The target is transcription factor RF2b-like isoform X1 from Capsicum annuum, possibly just one domain of it. Its site is a long helical face, with leucine-rich patches on either side of a partly polar middle.

Target sequence: MFLILRILYRILANRQSASRSKERKARYITELERKVQTLQTEATTLSAQLTLFQRDTTQFTNENTELKLRLQAMAQEAQCQGPYSENANTRAKEENYFSASSWKLPRRGVL

Starting design, a 70-residue minibinder: MSMKEEMLKNLIRERTGYEKLVVLYKKILANDDDGDSPASKKIKKETKISKKEIKELTKEIKQLKKELAQ

The binder's first helix runs along the target from Leu46 to Met74, while its second helix reaches target Lys68. All structures and outcomes here are computed, so each verdict reflects a predicted interface and not a measured affinity.

## Mutant 1

Gly17→Arg changes a first-helix residue that grazes target Thr57, and Glu67→Ala changes a second-helix residue with no regular partner. The mutant is less likely to bind, by the model, and the starting design remains the current lead. No reliable pose emerges. Arginine may crowd a spot where glycine lets the helices approach, though the swaps are not tested separately.

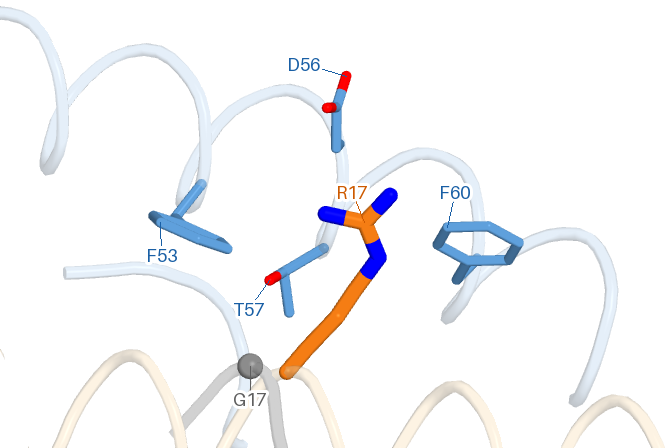
Gly17→Arg near target Phe53, Asp56, Thr57 and Phe60, with the old residue in gray, the new side chain in orange and target residues in blue. Only one of the repeated predictions is pictured each time, with dashes for its possible hydrogen bonds; the discussion ignores those that don't recur across predictions.

## Mutant 2

The swaps are Ile28→Lys, Glu53→Ile and Leu64→Tyr. Ile28 rests against target Leu46, Glu53 brushes target Arg108, and Leu64 makes no lasting contact. The modelled interaction gets weaker, and the binder's placement becomes uncertain. A charged lysine beside a hydrophobic leucine is one possible cause.

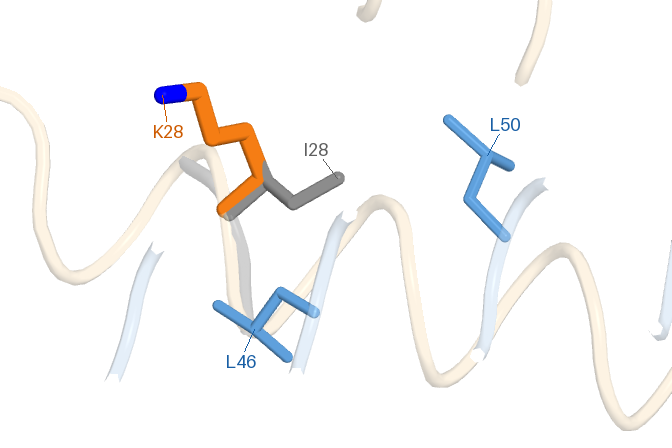
Ile28→Lys, overlaid on the earlier pose, beside target Leu46 and Leu50.

## Mutant 3

Glu60→Tyr replaces the second-helix glutamate that forms a salt bridge with target Lys68. By the model, binding becomes less likely. There is no dependable structure to inspect, but neutral tyrosine cannot reproduce the charge pairing, which probably accounts for the decline.

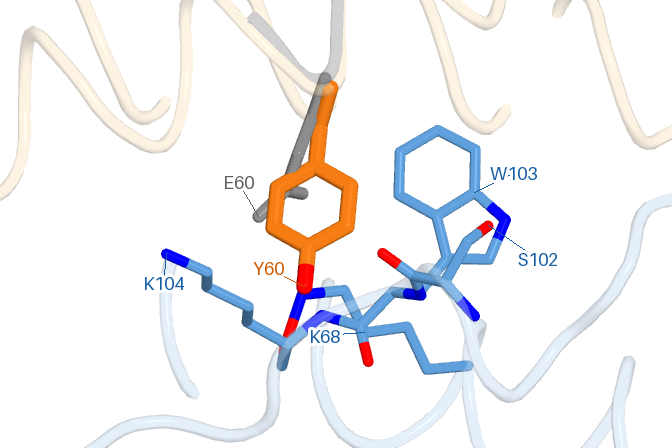
Glu60→Tyr, placed on the earlier pose, near target Lys68, Trp103 and Lys104.

## Mutant 4

Glu60→Arg reverses the charge of that same partner of target Lys68. The modelled interaction weakens, leaving no trustworthy pose. Arginine may repel the lysine, although loss of the salt bridge is the simpler explanation because it also covers tyrosine.

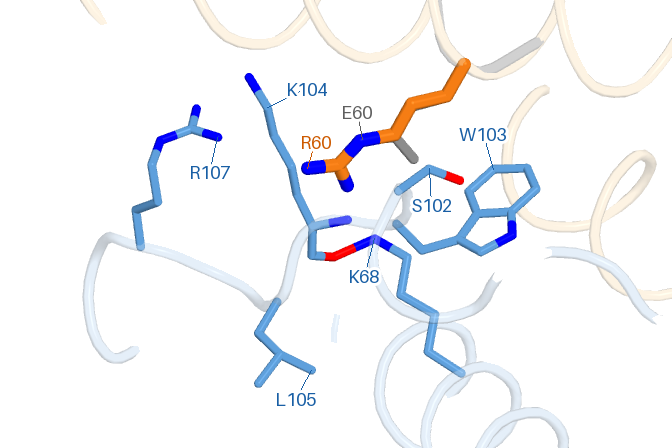
Glu60→Arg on the earlier pose, with target Lys68, Trp103, Lys104 and Arg107.

## Mutant 5

Glu14→Tyr comes with Glu56→Met. Glu14 lies against target Phe60 and Thr61 and hydrogen-bonds to Thr61 and Asn64, whereas binder Glu56 has no consistent partner. The model finds this pair less likely to bind and cannot place the binder with confidence. A bulky ring at position 14 may disrupt the hydrogen bonding, though methionine could contribute too.

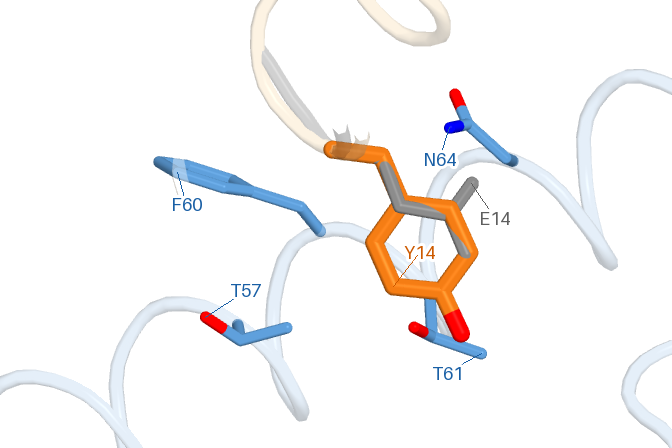
Glu14→Tyr, superimposed on the earlier pose, among target Thr57, Phe60, Thr61 and Asn64.

## Mutant 6

Glu46→Trp puts a large aromatic group at a second-helix position without stable target contact. The modelled interaction is essentially unchanged, and the swap is not kept. Tryptophan only skims target Gln54, and the pose shifts so that binder Ile28 leaves target Leu46. The ring apparently buries too little surface to help.

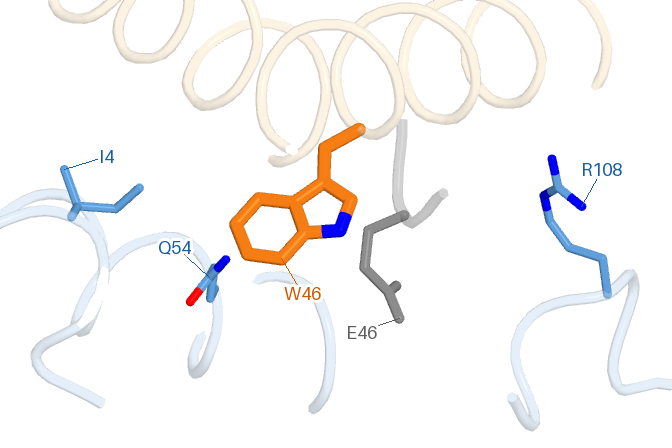
Glu46→Trp with target Ile4, Gln54 and Arg108.

## Mutant 7

Ile49→Glu, Ser50→Glu and Glu56→Gln all alter second-helix residues that have no regular hold on the target. The result is less likely to bind, by the model, and its pose is unresolved. The contacts do not explain this decline.

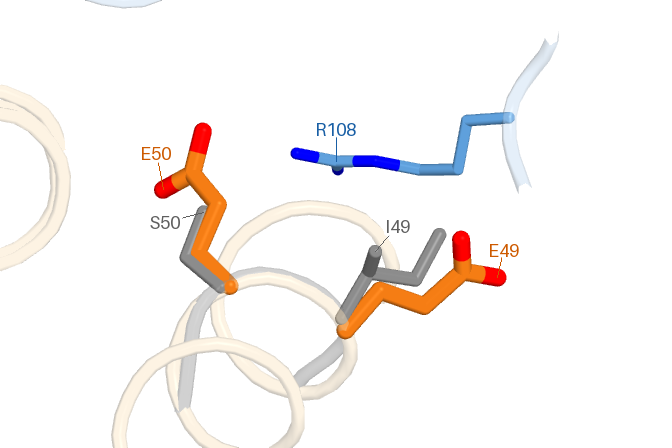
Ile49→Glu and Ser50→Glu, overlaid on the earlier pose, with target Arg108.

## Mutant 8

Leu24→Ile reshapes a side chain nestled among target Leu46, Gln49, Leu50 and Phe53, while Glu53→Thr shortens one that brushes target Arg108. Predicted binding is about as likely as before, so the current lead stays. In a shifted pose, Ile24 keeps its neighbours except target Leu46, which binder Ile28 also loses, and Thr53 has no steady partner. Position 24 seems to tolerate different branching.

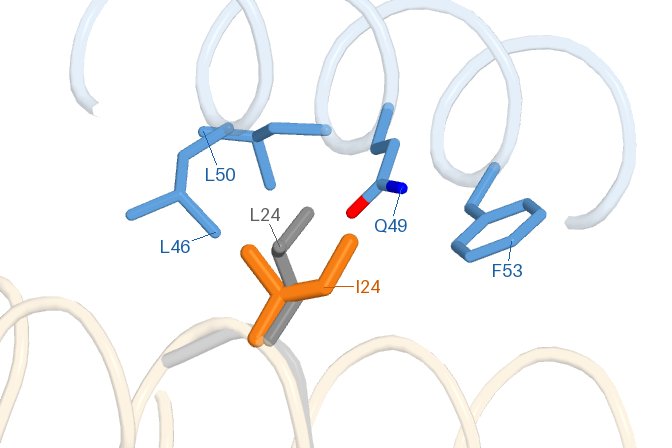
Leu24→Ile among target Leu46, Gln49, Leu50 and Phe53.

## Mutant 9

This mutant combines Glu6→Pro, Leu11→Met and Leu24→Glu. Glu6 leans on target Leu67, Leu11 grazes target Asn64, and Leu24 sits in the patch around target Leu50. The modelled interaction gets weaker, with no reliable placement. Proline may distort the first helix, and glutamate may be costly to bury among leucines, but the effects cannot be separated.

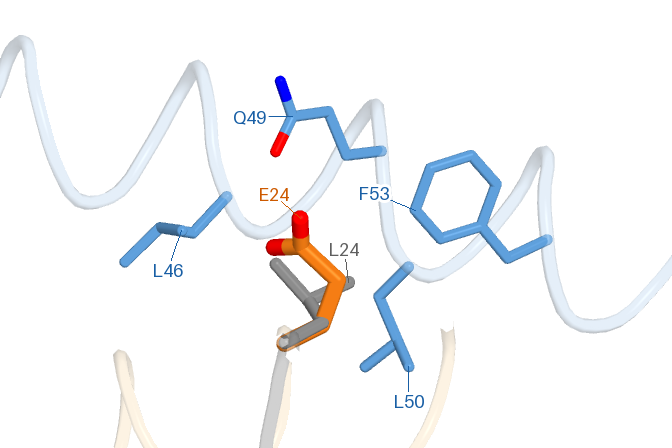
Leu24→Glu on the earlier pose, facing target Leu46, Gln49, Leu50 and Phe53.

## Mutant 10

Asn10→Ile, Arg13→Phe and Tyr18→Trp alter the middle of the first helix. Asn10 has a backbone hydrogen bond with target Asn64 and touches Leu67; binder Arg13 and Tyr18 meet target Phe60 and Thr57, respectively. The model makes binding less likely and leaves the pose uncertain. More hydrophobic side chains may fit this partly polar stretch poorly.

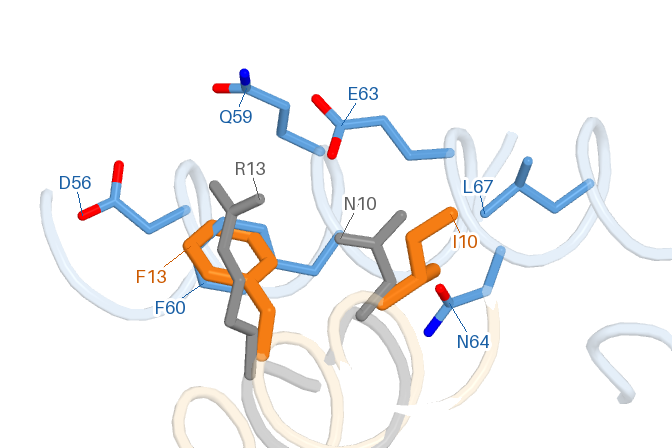
Asn10→Ile and Arg13→Phe, placed on the earlier pose, near target Phe60, Glu63, Asn64 and Leu67.

## Mutant 11

Met7→Leu changes a first-helix residue surrounded by target Asn64, Leu67, Lys68 and Leu71. The modelled interaction gets much stronger, and this mutant becomes the current lead. Leucine retains those neighbours, while the pose shifts and binder Ile28 parts from target Leu46. The contacts alone do not explain so large a gain. Leucine is less flexible than methionine and may fill the space with a smaller cost in lost motion.

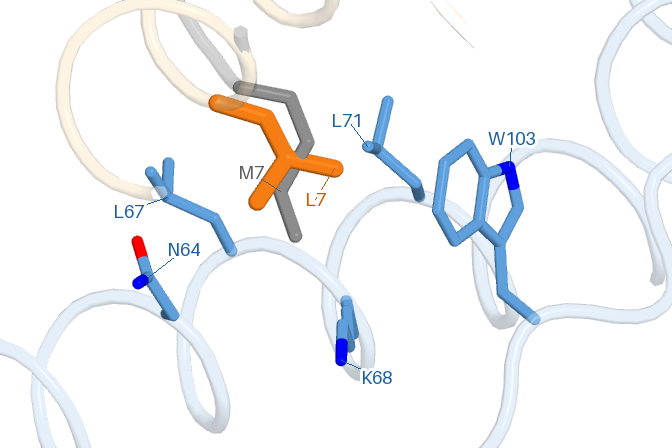
Met7→Leu with target Asn64, Leu67, Lys68, Leu71 and Trp103.

## Mutant 12

Leu21→Thr and Leu64→Arg are made with Leu7 in place. Leu21 presses against target Phe53, Gln54 and Thr57, while binder Leu64 has no lasting contact. This mutant is far less likely to bind, by the model, and lacks a dependable pose. Threonine may be too small and polar to stand in for Leu21, though arginine could also disturb the binder's fold.

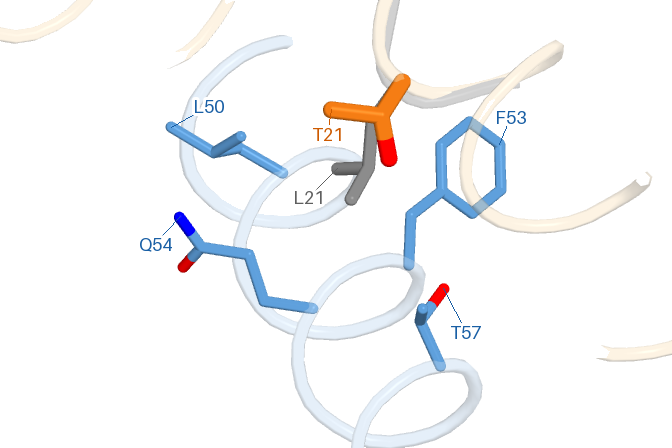
Leu21→Thr, overlaid on the earlier pose, beside target Leu50, Phe53, Gln54 and Thr57.

## Mutant 13

Glu14→Met, Tyr18→Leu and Tyr25→Met run along the first helix. Glu14 hydrogen-bonds to target Thr61 and Asn64, and the tyrosines rest on target Thr57 and Leu50, respectively. The modelled interaction weakens sharply, and no clear pose remains. Methionine is a poor substitute for glutamate in hydrogen bonds, and losing the aromatic rings may add to the cost.

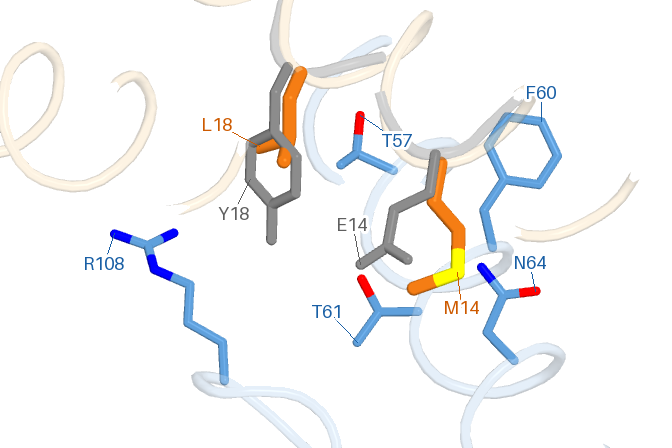
Glu14→Met and Tyr18→Leu on the earlier pose, with target Thr57, Phe60, Thr61 and Asn64.

## Mutant 14

Glu53→Tyr changes a residue with no regular partner in the current lead, and Glu60→Tyr replaces the salt-bridge partner of target Lys68. Binding is less likely, by the model. The binder adopts a different pose, with Tyr53 against target Leu105 and Pro106 and Tyr60 against target Trp103. These new contacts apparently fail to make up for the charge pair.

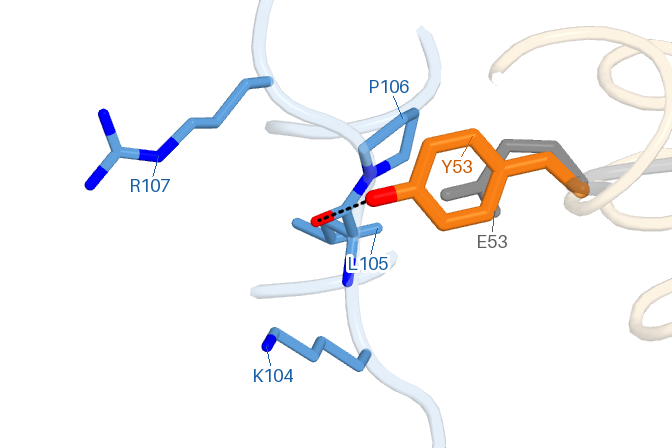
Glu53→Tyr near target Lys104, Leu105, Pro106 and Arg107, with the old binder overlaid on the new pose.

## Mutant 15

Met3→Leu changes a residue touching target Arg70, Leu71 and Met74. Glu14→Thr shortens the one that meets target Phe60 and hydrogen-bonds to Thr61 and Asn64. The modelled interaction strengthens, and both swaps join Leu7 in the current lead.

Leu3 keeps the same partners, while Thr14 gives up target Thr61 but retains the Phe60 contact and the Asn64 bond. Binder Asn10 now hydrogen-bonds to target Asn64 and the backbone of Phe60, in place of its earlier backbone bond and Leu67 contact. Binder Leu21 loses target Thr57. The gain may come from firmer leucine packing, the rearranged hydrogen bonds or both.

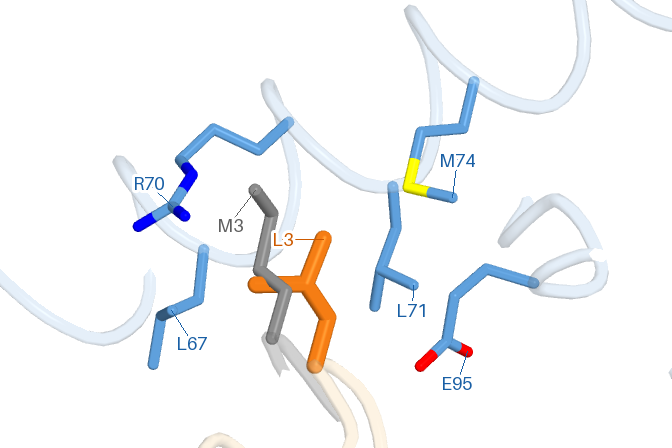
Met3→Leu beside target Leu67, Arg70, Leu71 and Met74.

## Mutant 16

The swaps are Leu11→Glu, Ile28→Met and Ser50→Asp. Leu11 now lies against target Asn64 and Trp103, and the other two have no steady contact. By the model, the mutant is much less likely to bind, and its placement is unreliable. A buried charge at position 11 is a plausible cause, although aspartate could also destabilize the second helix.

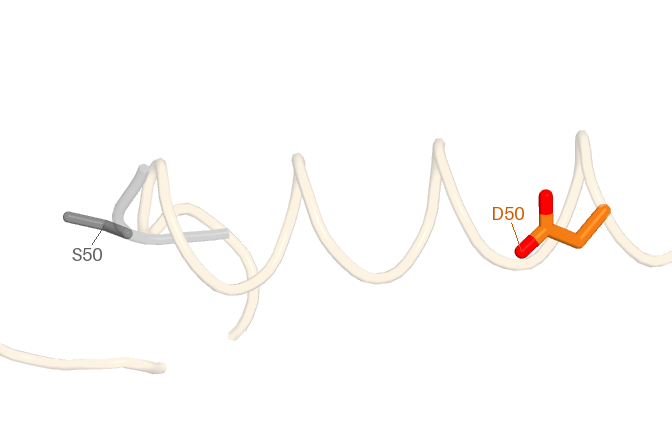
Ser50→Asp on the earlier pose, with no target residue near enough to show.

## Mutant 17

Glu56→Arg reverses the charge of a second-helix residue with no consistent partner. The modelled interaction holds roughly level, and the current lead is retained. Arg56 sits near the similarly charged target Lys68, the pose shifts, and binder Leu7 loses a contact with target Trp103. Any repulsion seems mild, perhaps because both side chains are flexible.

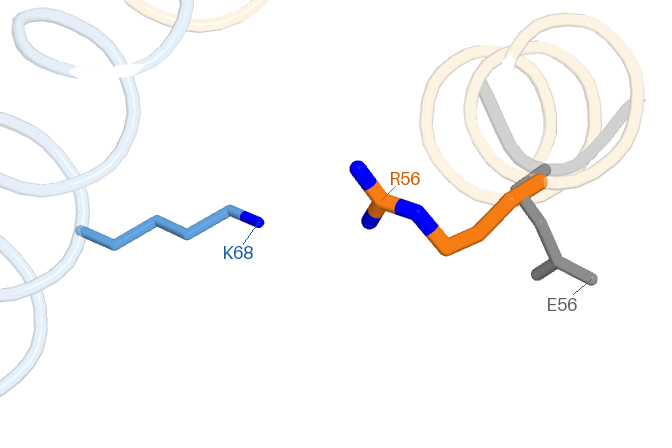
Glu56→Arg next to target Lys68.

## Mutant 18

Asn10→Ser shortens a residue that hydrogen-bonds to target Glu63, Asn64 and the Phe60 backbone. Thr14→Ile replaces one that touches target Phe60 and bonds to Asn64. The modelled interaction becomes far weaker, with no credible pose. Serine may not reach asparagine's partners and isoleucine has no hydroxyl, so either could break the polar network.

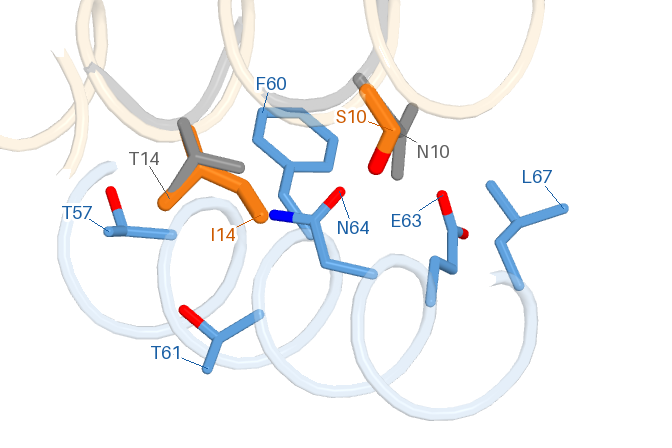
Thr14→Ile and Asn10→Ser, superimposed on the earlier pose, near target Phe60, Thr61, Glu63 and Asn64.

## Mutant 19

Leu24→Thr, Ile28→Met and Asn31→Leu lie toward the end of the first helix. Leu24 touches target Gln49, Leu50 and Phe53, while the other two have no stable partner. The mutant is more likely to bind, by the model, and becomes the current lead.

In a shifted pose, Thr24 keeps only target Leu50, Met28 spans target Leu46 and Leu50, and Leu31 reaches target Glu42, Ala43 and Leu46. Binder Leu7 loses target Trp103. The longer hydrophobic seam probably outweighs these losses, though no single swap can take the credit.

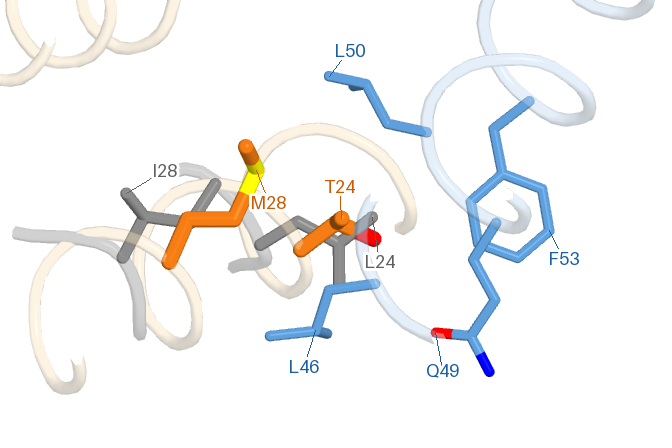
Leu24→Thr and Ile28→Met with target Leu46, Gln49, Leu50 and Phe53.

## The resulting design

Mutant 19 is the best overall and is far more likely to bind than the starting design, by the model, with a confidently predicted interface. It carries Met3→Leu, Met7→Leu, Glu14→Thr, Leu24→Thr, Ile28→Met and Asn31→Leu.

Final sequence: MSLKEELLKNLIRTRTGYEKLVVTYKKMLALDDDGDSPASKKIKKETKISKKEIKELTKEIKQLKKELAQ

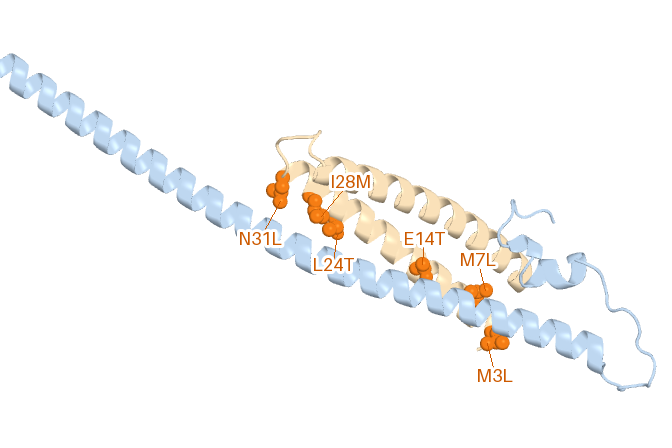
The whole final complex, with the target in pale blue, the binder in pale orange and side chains that differ from the start as orange spheres.

The predictions favor a long binder helix with hydrophobic contacts at both ends and hydrogen bonds in the middle. At one end, Leu7 against target Leu67 and Leu71 is the only gain traced to a single swap, and Leu3 fits alongside it. At the other, Leu21, Tyr25, Met28 and Leu31 cover the stretch around target Leu46, Leu50 and Phe53, with leucine, isoleucine or threonine acceptable at position 24. Between them, the model prefers polar side chains such as Asn10 and Thr14 that can bond to target Asn64. On the second helix, it favors Glu60 opposite target Lys68.

The clearest change to avoid is replacing that glutamate. Combined swaps also argue, less directly, against nonpolar residues at binder positions 10 and 14, charges at 11, 24 and 28, a small polar residue at 21, and proline within the contact helix.